Designing a minibinder against a bacterial HPt domain

The surface the binder covers is a mostly helical face of an HPt domain-containing protein from Pseudomonadota. Methionine, leucine and isoleucine side chains form a nonpolar patch there, with charged residues around it. The binder, 74 residues long, lays its first two helices across this face. All structures and outcomes described here come from calculation, and none has been measured.

Target sequence: MIKPFILDKSVILERLGGDEEIYSMMLDMFLQDVDNNCAALQAAAASGDQALLQREAHTVKGLLATFSDDAGAAVAFTLEQQARAGRQAEAASLVTAVVARIGEVAGVLRGQSGG

Starting binder: QSEEDYEDFFEDKEEAPLDVLAYRFERPKKGGIKDDKFIKLLKRLLKKIINNENISPHIRELAKRLLKEIDEYQ

Backbone model:
């Protein structure tokens, strides 16, 4: 069980040069892409295409890291490495975990508004 | 191998915003305010990175290359 995601906007903003517009753009991009990223991971795992799963896991790792979800990014990194190694059973359980984490992060991002 | 894995993970954390934005720029997306606003905001971020001496030379060089690609696209 990994650490719950807690949004720290100031840490993220610092890496974006303090730019609120860029922060808002990246937040919107993450939320727009949730369903596609989850479906792509699940489809890649089901297909047995190791290279595709590795690429999709790499993309999600970057997205989670952008929002300082170090724990979620570490799970996606592990998935990337298991896919690279051809360990399909291990990769399949990690896909479930990464999909759940994307949903958790999305939920926090949607709920962050001032009310 | 474990050192390679660590360096790959570490680079993704520092580069993540650039990687995400570069990936989105390189993939065709149709129309709307997002294309123009996205390019404007991306160029603004890249210029900030390029001019910040506290950011590693590696990341500043990536920002320079992406900015050049954007200017050539337009």
């Amino acid at each position: 069980m990994i650490k719950p995601f807690i949004l720290d906007k100031s840490v993220i903003l610092e890496r974006l040069g303090g730019d609120e517009e860029i922060y808002s753009m990246m937040l919107d991009m993450f939320l727009q892409d949730v369903d596609n990223n989850c479906a792509a991971l699940q489809a890649a795992a089901a297909s047995g295409d190791q290279a595709l799963l590795q690429r999709e896991a790499h993309t999600v790792k970057g997205l989670l890291a952008t929002f300082s979800d170090d724990a979620g990014a570490a799970v996606a990194f592990t998935l990337e490495q298991q896919a690279r190694a051809g360990r399909q059973a291990e990769a399949a359980s990690l896909v479930t975990a990464v999909v759940a984490r994307i949903g958790e992060v999305a939920g926090v991002l949607r709920g962050q508004s001032g009310g | 191998q474990s050192e390679e894995d660590y360096e790959d993970f570490f680079e993704d954390k520092e580069e993540a915003p650039l990687d995400v934005l570069a990936y989105r720029f390189e993939r065709p997306k149709k129309g709307g305010i997002k294309d123009d606003k996205f390019i404007k905001l991306l160029k603004r971020l890249l210029k900030k990175i390029i001019n910040n001496e506290n950011i590693s030379p590696h990341i500043r060089e990536l920002a320079k290359r992406l900015l050049k690609e954007i200017d050539e696209y337009q």

At the outset, the binder's first helix places A16, P17, V20 and L21 against target residues that include M26, M29, G62 and L63, while R24 pairs with target D33. Its second helix rests F38, L41 and L45 on the region around target I22 and M25, and R44 and K48 meet the nearby acidic residues. Every edit is to the binder. Each variant is built from and compared with the baseline, the best design so far, and its edits are carried forward only if it becomes the new baseline.

With R24→T + L41→G + L45→F, computed binding goes down. Threonine still touches target M29 but loses the salt bridge to D33. Glycine gives up the leucine's packing on target E21, I22 and M25, and phenylalanine keeps I22 while losing L16. All three sites lose contact, so none can be singled out.

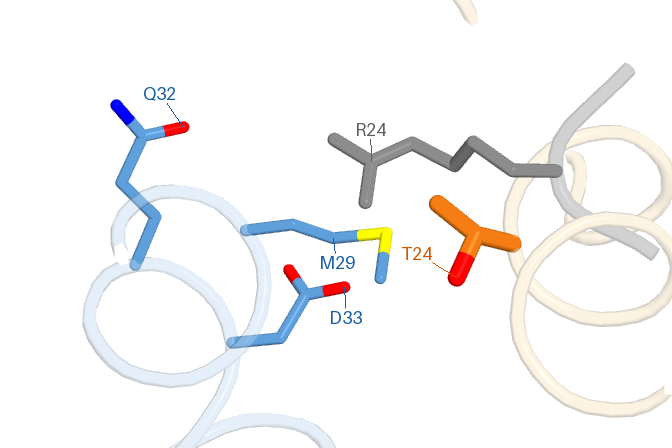
R24→T beside target M29, Q32 and D33, with the old side chain gray, the new one orange and target residues blue. Here and below, any dashes link polar atoms that lie close in one sampled model; the text counts only contacts that most of the models share.

D5→S + D8→E + K34→R leaves the modelled interaction about the same. On the first helix, serine loses a glancing contact with target F77, and the longer E8 now lies against that ring. Loop position 34 has no lasting contact with either side chain. These appear to be minor exchanges at the edge of the site.

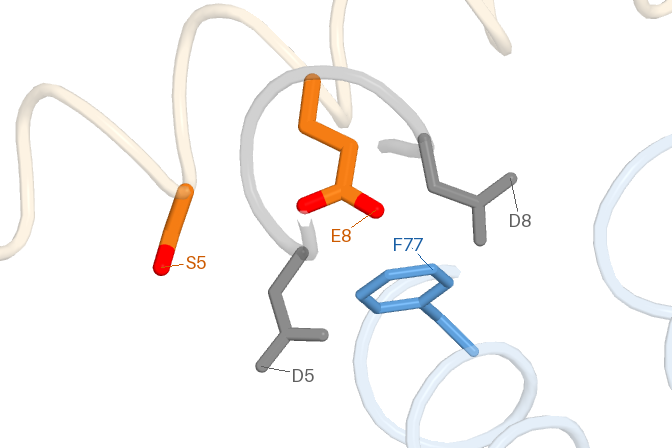
D8→E and D5→S near target F77, with the old binder superimposed on the new pose.

D5→E + L45→D is strongly disfavored by the calculation, which no longer places the binder reliably. D5 only grazed target F77, whereas L45 sat on L16 and I22. The likelier cause is the aspartate at 45, which would bring a charge onto nonpolar surface close to the target's acidic D19.

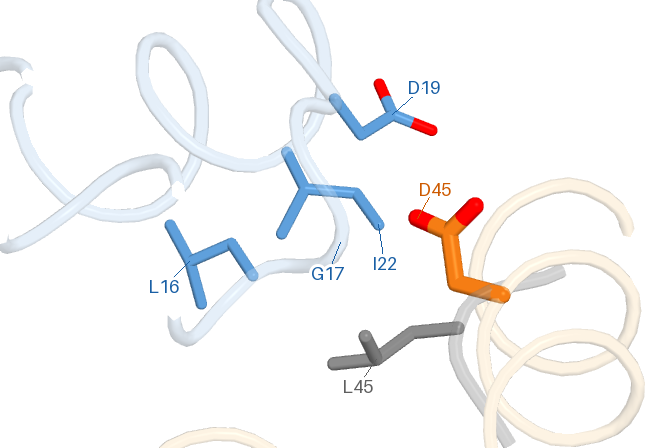
L45→D with target L16, G17, D19 and I22, the variant superimposed on the earlier pose.

For D12→N + A16→G, computed binding is essentially unchanged. Asparagine drops the salt bridge to target K61, but also removes a negative charge from beside E80. Glycine only brushes target G62 and T66, where alanine rested on both and on A65. Either these contacts contribute little, or the relief of repulsion offsets their loss.

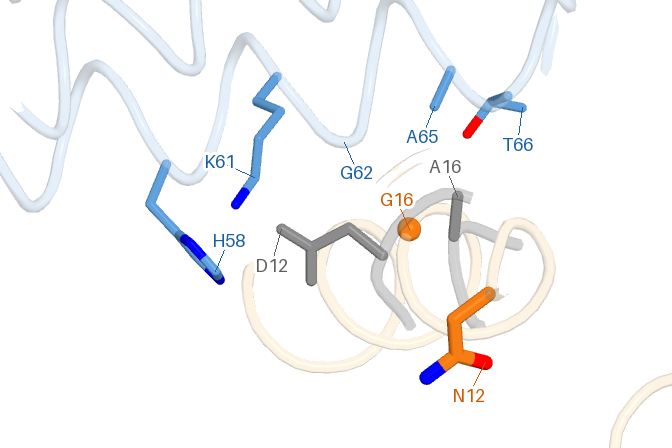
A16→G and D12→N facing target H58, K61, G62, A65 and T66.

F9→Q + K13→I + L41→P underperforms in silico and yields no dependable pose. The edits replace a ring that lay on target A73, a lysine paired with D70, and a leucine covering E21, I22 and M25. Without a reliable structure, the loss cannot be traced to any one of them.

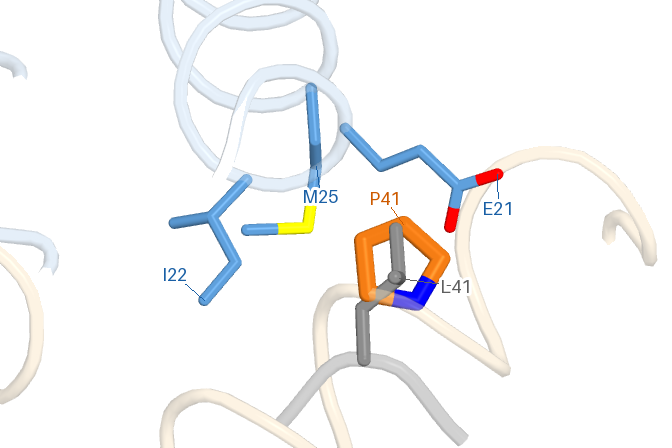
L41→P beside target E21, I22 and M25.

F9→N + L45→K is predicted to destabilize the complex substantially, again leaving the binder's placement uncertain. Losing the ring on target A73 may contribute. However, a negative and a positive charge at 45 have now both accompanied a large drop, which suggests that target L16 and I22 need a nonpolar partner.

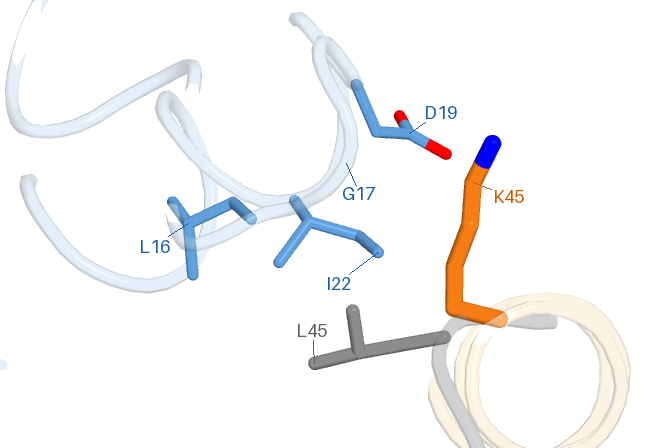
L45→K with target L16, G17, D19 and I22, the variant superimposed on the earlier pose.

The calculation is indifferent to A16→V + L45→Y. Valine keeps target G62 and A65 but loses T66. Tyrosine retains the leucine's contacts with target L16 and I22 and extends to M26, although binder V20 leaves M26 and the salt bridge from binder D12 to target K61 disappears. Position 45 seems able to accept a larger, mostly nonpolar side chain.

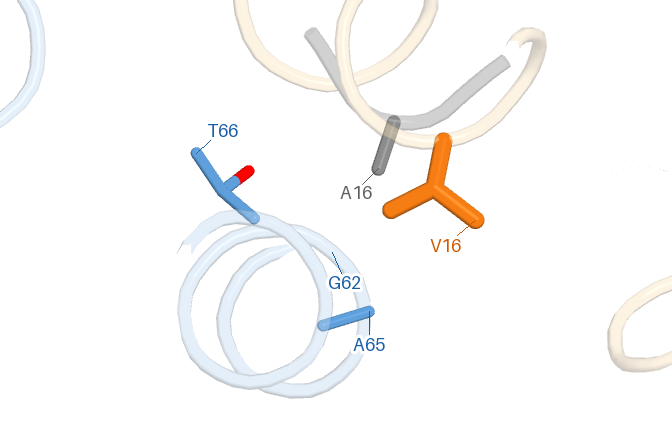
A16→V against target G62, A65 and T66.

F38→L + K48→H also makes no appreciable difference to computed binding. Leucine covers target M25 as phenylalanine did. Histidine trades the salt bridge with target D19 for packing on L16 and G17 and a hydrogen bond to the G17 backbone. A salt bridge at 48 therefore looks replaceable.

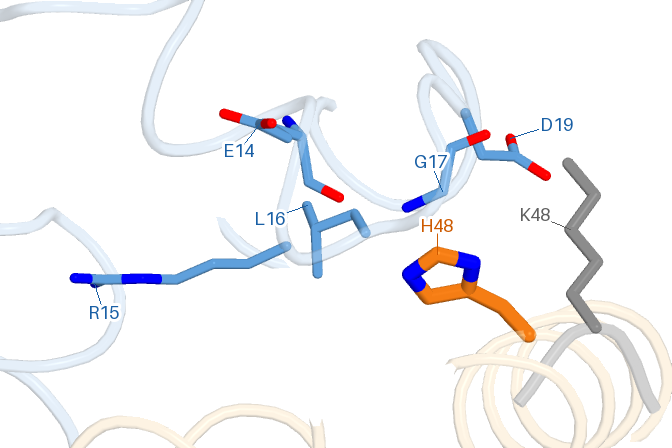
K48→H near target E14, R15, L16, G17 and D19.

With R24→N + K48→E, the modelled interaction gets weaker and no reliable pose emerges. Both original side chains were positive and paired with acids, R24 with target D33 and K48 with target D19. Asparagine cannot form a salt bridge, and glutamate would face a like charge, so either edit could be responsible.

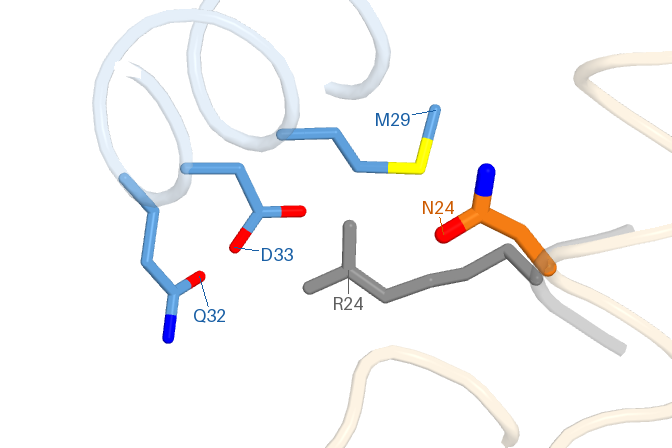
R24→N beside target M29, Q32 and D33.

F9→E + P17→M + L41→P performs about as well as the baseline in silico. Glutamate lets go of target A73, methionine keeps M26 while exchanging L16 for T66, and proline holds E21 and I22 without M25. Binder V20 and L21 also leave target M26. The contacts do not explain why these losses cost so little. Proline usually strains a helix, yet this result argues against blaming it alone for the earlier drop with L41→P.

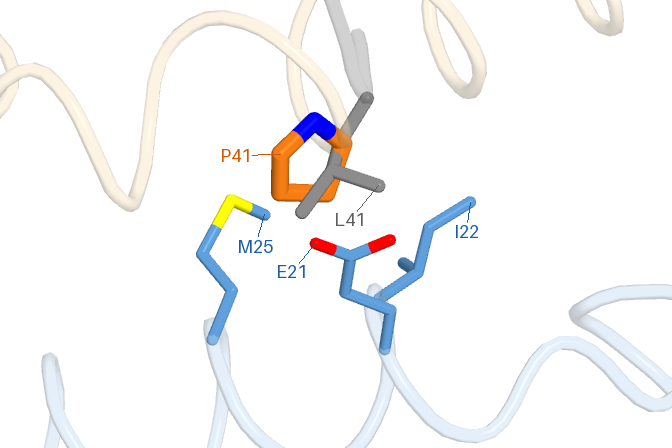
L41→P next to target E21, I22 and M25.

K13→I + L41→Q + R44→K is favored by the calculation and becomes the baseline. The binder shifts on the target. Isoleucine gives up the salt bridge to target D70 and grazes R15, while glutamine lightly meets M25, M29 and Q32. Lysine keeps the salt bridge to target E21, loses the one to D19 and lies along M25. Elsewhere, binder P17 gains target T66, L45 gains M25 and R27 hydrogen-bonds to N37, as binder V20, R24 and F38 each lose some packing. The gain may come from this reseating as a whole, and no single edit can claim it.

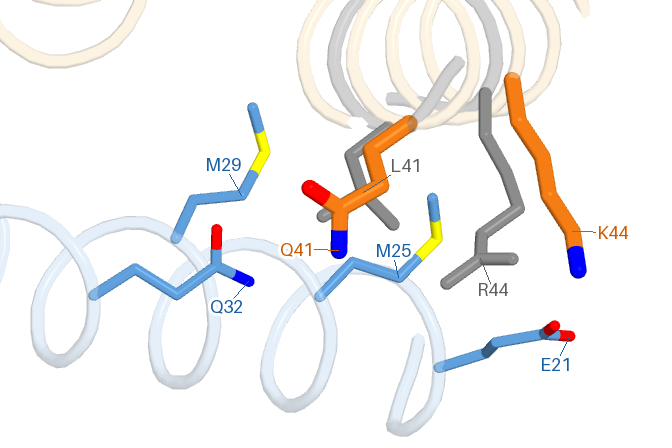
L41→Q and R44→K with target E21, M25, M29 and Q32, the old binder superimposed on the new pose.

Against the new baseline, R24→E + K48→F lowers computed binding. Glutamate touches target M29 but cannot pair with the like-charged D33. K48, which in this baseline lies on target E21 and I22 and forms a salt bridge with E21, gives way to a ring that sits on L16 and G17. The pose moves, and binder Y23 loses its packing on target R55 and its hydrogen bond to E56. The loss of these polar anchors plausibly outweighs the new packing.

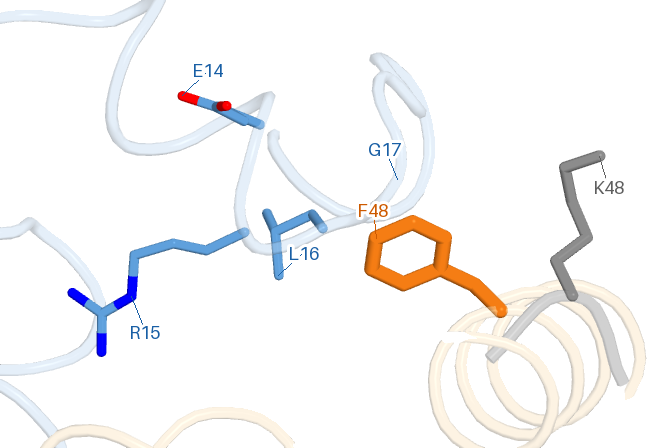
K48→F near target E14, R15, L16 and G17, with the old binder superimposed on the new pose.

Y6→K + R24→L is disfavored by the calculation. Position 6 has no lasting contact before or after. Leucine only brushes target D33, where arginine both packed and formed a salt bridge. This is the clearest hint so far that R24 matters, although an indirect effect of the lysine cannot be excluded.

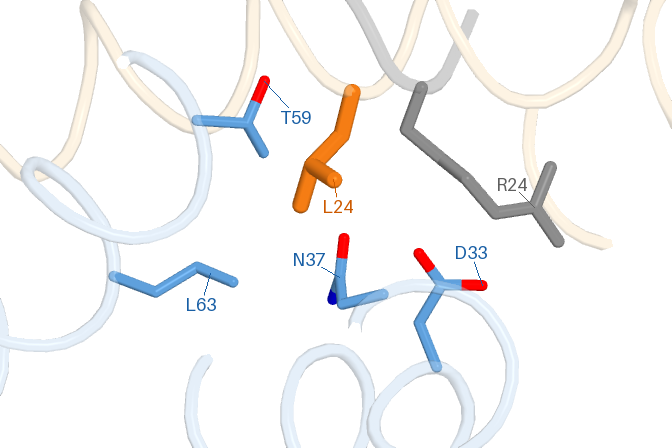
R24→L among target D33, N37, T59 and L63.

Q1→S + K48→L is predicted to stabilize the complex, and both edits enter the baseline. The terminal residue stays clear of the target. Leucine gives up the salt bridge to target E21 but keeps the packing on E21 and I22. It is the likelier contributor, perhaps because it covers I22 without the cost of stripping water from a charged group.

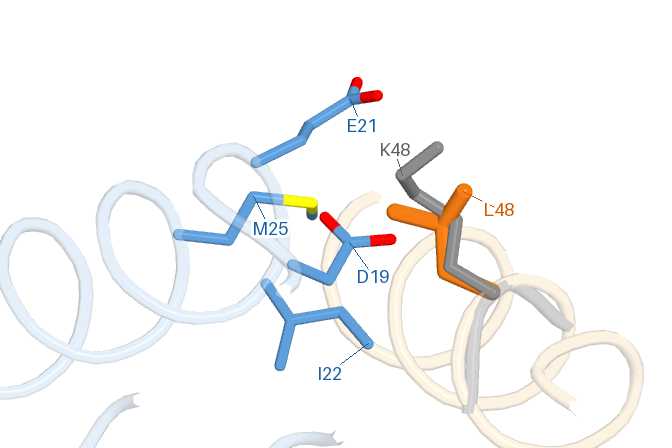
K48→L against target D19, E21, I22 and M25.

For S2→P + Y23→A + Q41→P, the modelled interaction gets much weaker. Position 2 remains out of contact. Alanine loses everything the tyrosine supplied, namely packing on target R55, E56 and T59 and the hydrogen bond to E56. The binder shifts, and position 41 moves from target M29 to E21, I22 and M25. Since proline at 41 was tolerated once, the missing tyrosine is the leading suspect, though that earlier variant came from a different baseline.

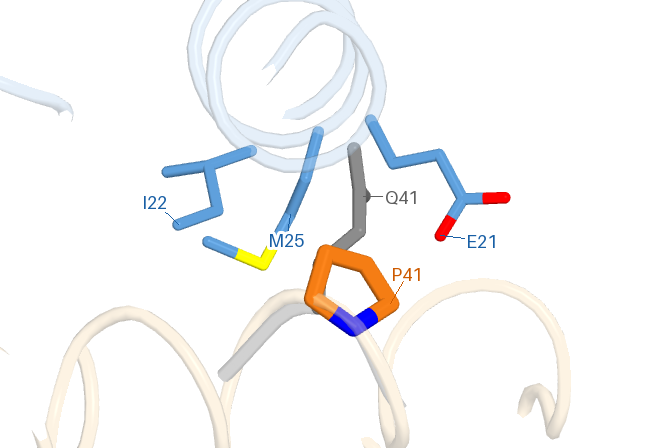
Q41→P with target E21, I22 and M25, the old binder superimposed on the new pose.

Computed binding falls steeply with D12→F + R24→K. Phenylalanine replaces the salt bridge to target K61 with packing on H58, K61 and G62. Lysine preserves the salt bridge to target D33 but not the arginine's packing, and binder R27 now pairs with D33 too. Binder I13 leaves target R15. The contacts do not account for so large a drop. Asparagine at 12 was tolerated earlier, so the ring's bulk or the loss of arginine seems a better explanation than the missing charge at 12.

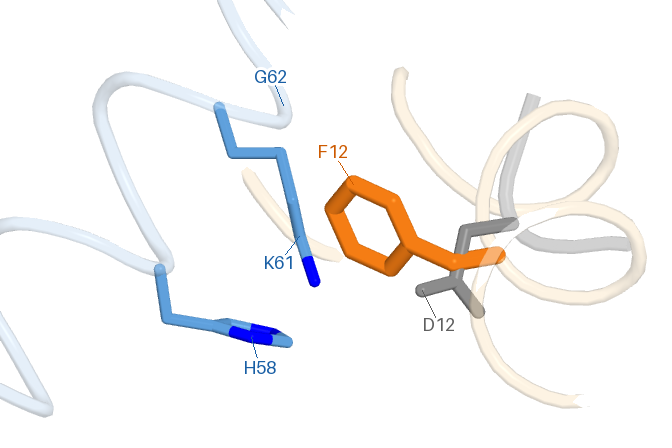
D12→F facing target H58, K61 and G62.

G31→A + D35→E outperforms the baseline in silico and replaces it. Neither position has a lasting target contact before or after. Binder L21 actually loses target M29, and binder N52 loses a hydrogen bond to the target's G17 backbone, so the interface offers no explanation. Alanine favors a helix more than glycine does and may steady the end of the first helix, but its effect is not separated from that of the loop edit.

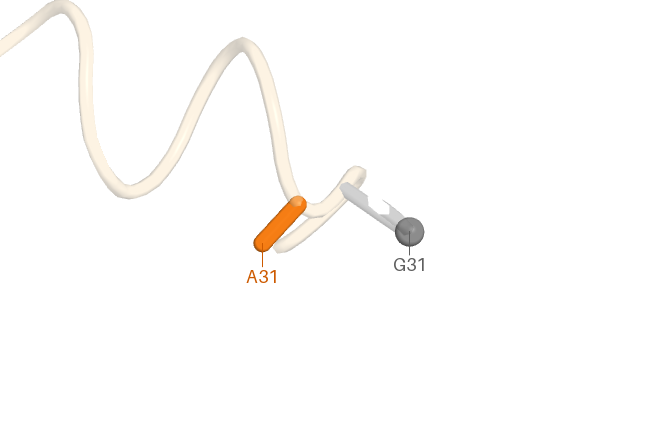
G31→A, with the old binder superimposed on the new pose and no target residue close enough to draw.

S2→P + K30→R is predicted to destabilize the complex, and the baseline stands. Proline makes no steady contact, while arginine brings a positive charge near target R55, where lysine had no lasting contact. Binder R27 gains a salt bridge to target E56, and binder F9 loses F77. Repulsion is a plausible cause, as is a disturbance of the first helix by proline.

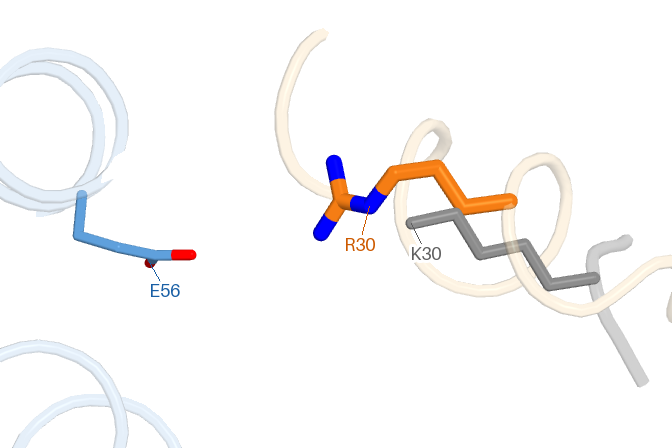
K30→R near target E56.

The best design overall carries Q1→S + K13→I + G31→A + D35→E + L41→Q + R44→K + K48→L. The calculation favors it by a wide margin over the start and models its interface with confidence.

Final binder: SSEEDYEDFFEDIEEAPLDVLAYRFERPKKAGIKEDKFIKQLKKLLKLIINNENISPHIRELAKRLLKEIDEYQ

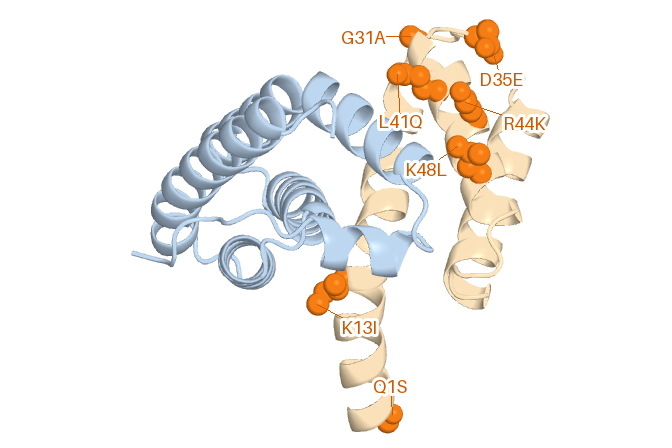
The final complex, with the target pale blue, the binder pale orange and side chains that differ from the start shown as orange spheres.

For this target, the predictions favor nonpolar cover over the central patch, held by a few polar anchors. On the binder's second helix, position 45 needs a largely nonpolar side chain, such as leucine, against target I22, M25 and M26. Leucine suits position 48, where it joins I49 on target I22. Binder F38, Q41 and L42 cover target M29, and K44 lies along M25 while pairing with E21. On the first helix, A16, P17 and V20 fit against target M26, G62, L63 and T66. The main polar anchors appear to be arginine at 24, paired with target D33, and tyrosine at 23, hydrogen-bonded to target E56. Every variant that replaced either was disfavored, though always alongside other edits.

The predictions argue against a charge at binder position 45 and, less firmly, against an acid at 48, a bulky ring at 12, arginine at 30 near target R55, and proline at 2. Salt bridges from binder positions 13 and 48 appear dispensable, and residues outside the interface, such as 31 and 35, can still change computed binding.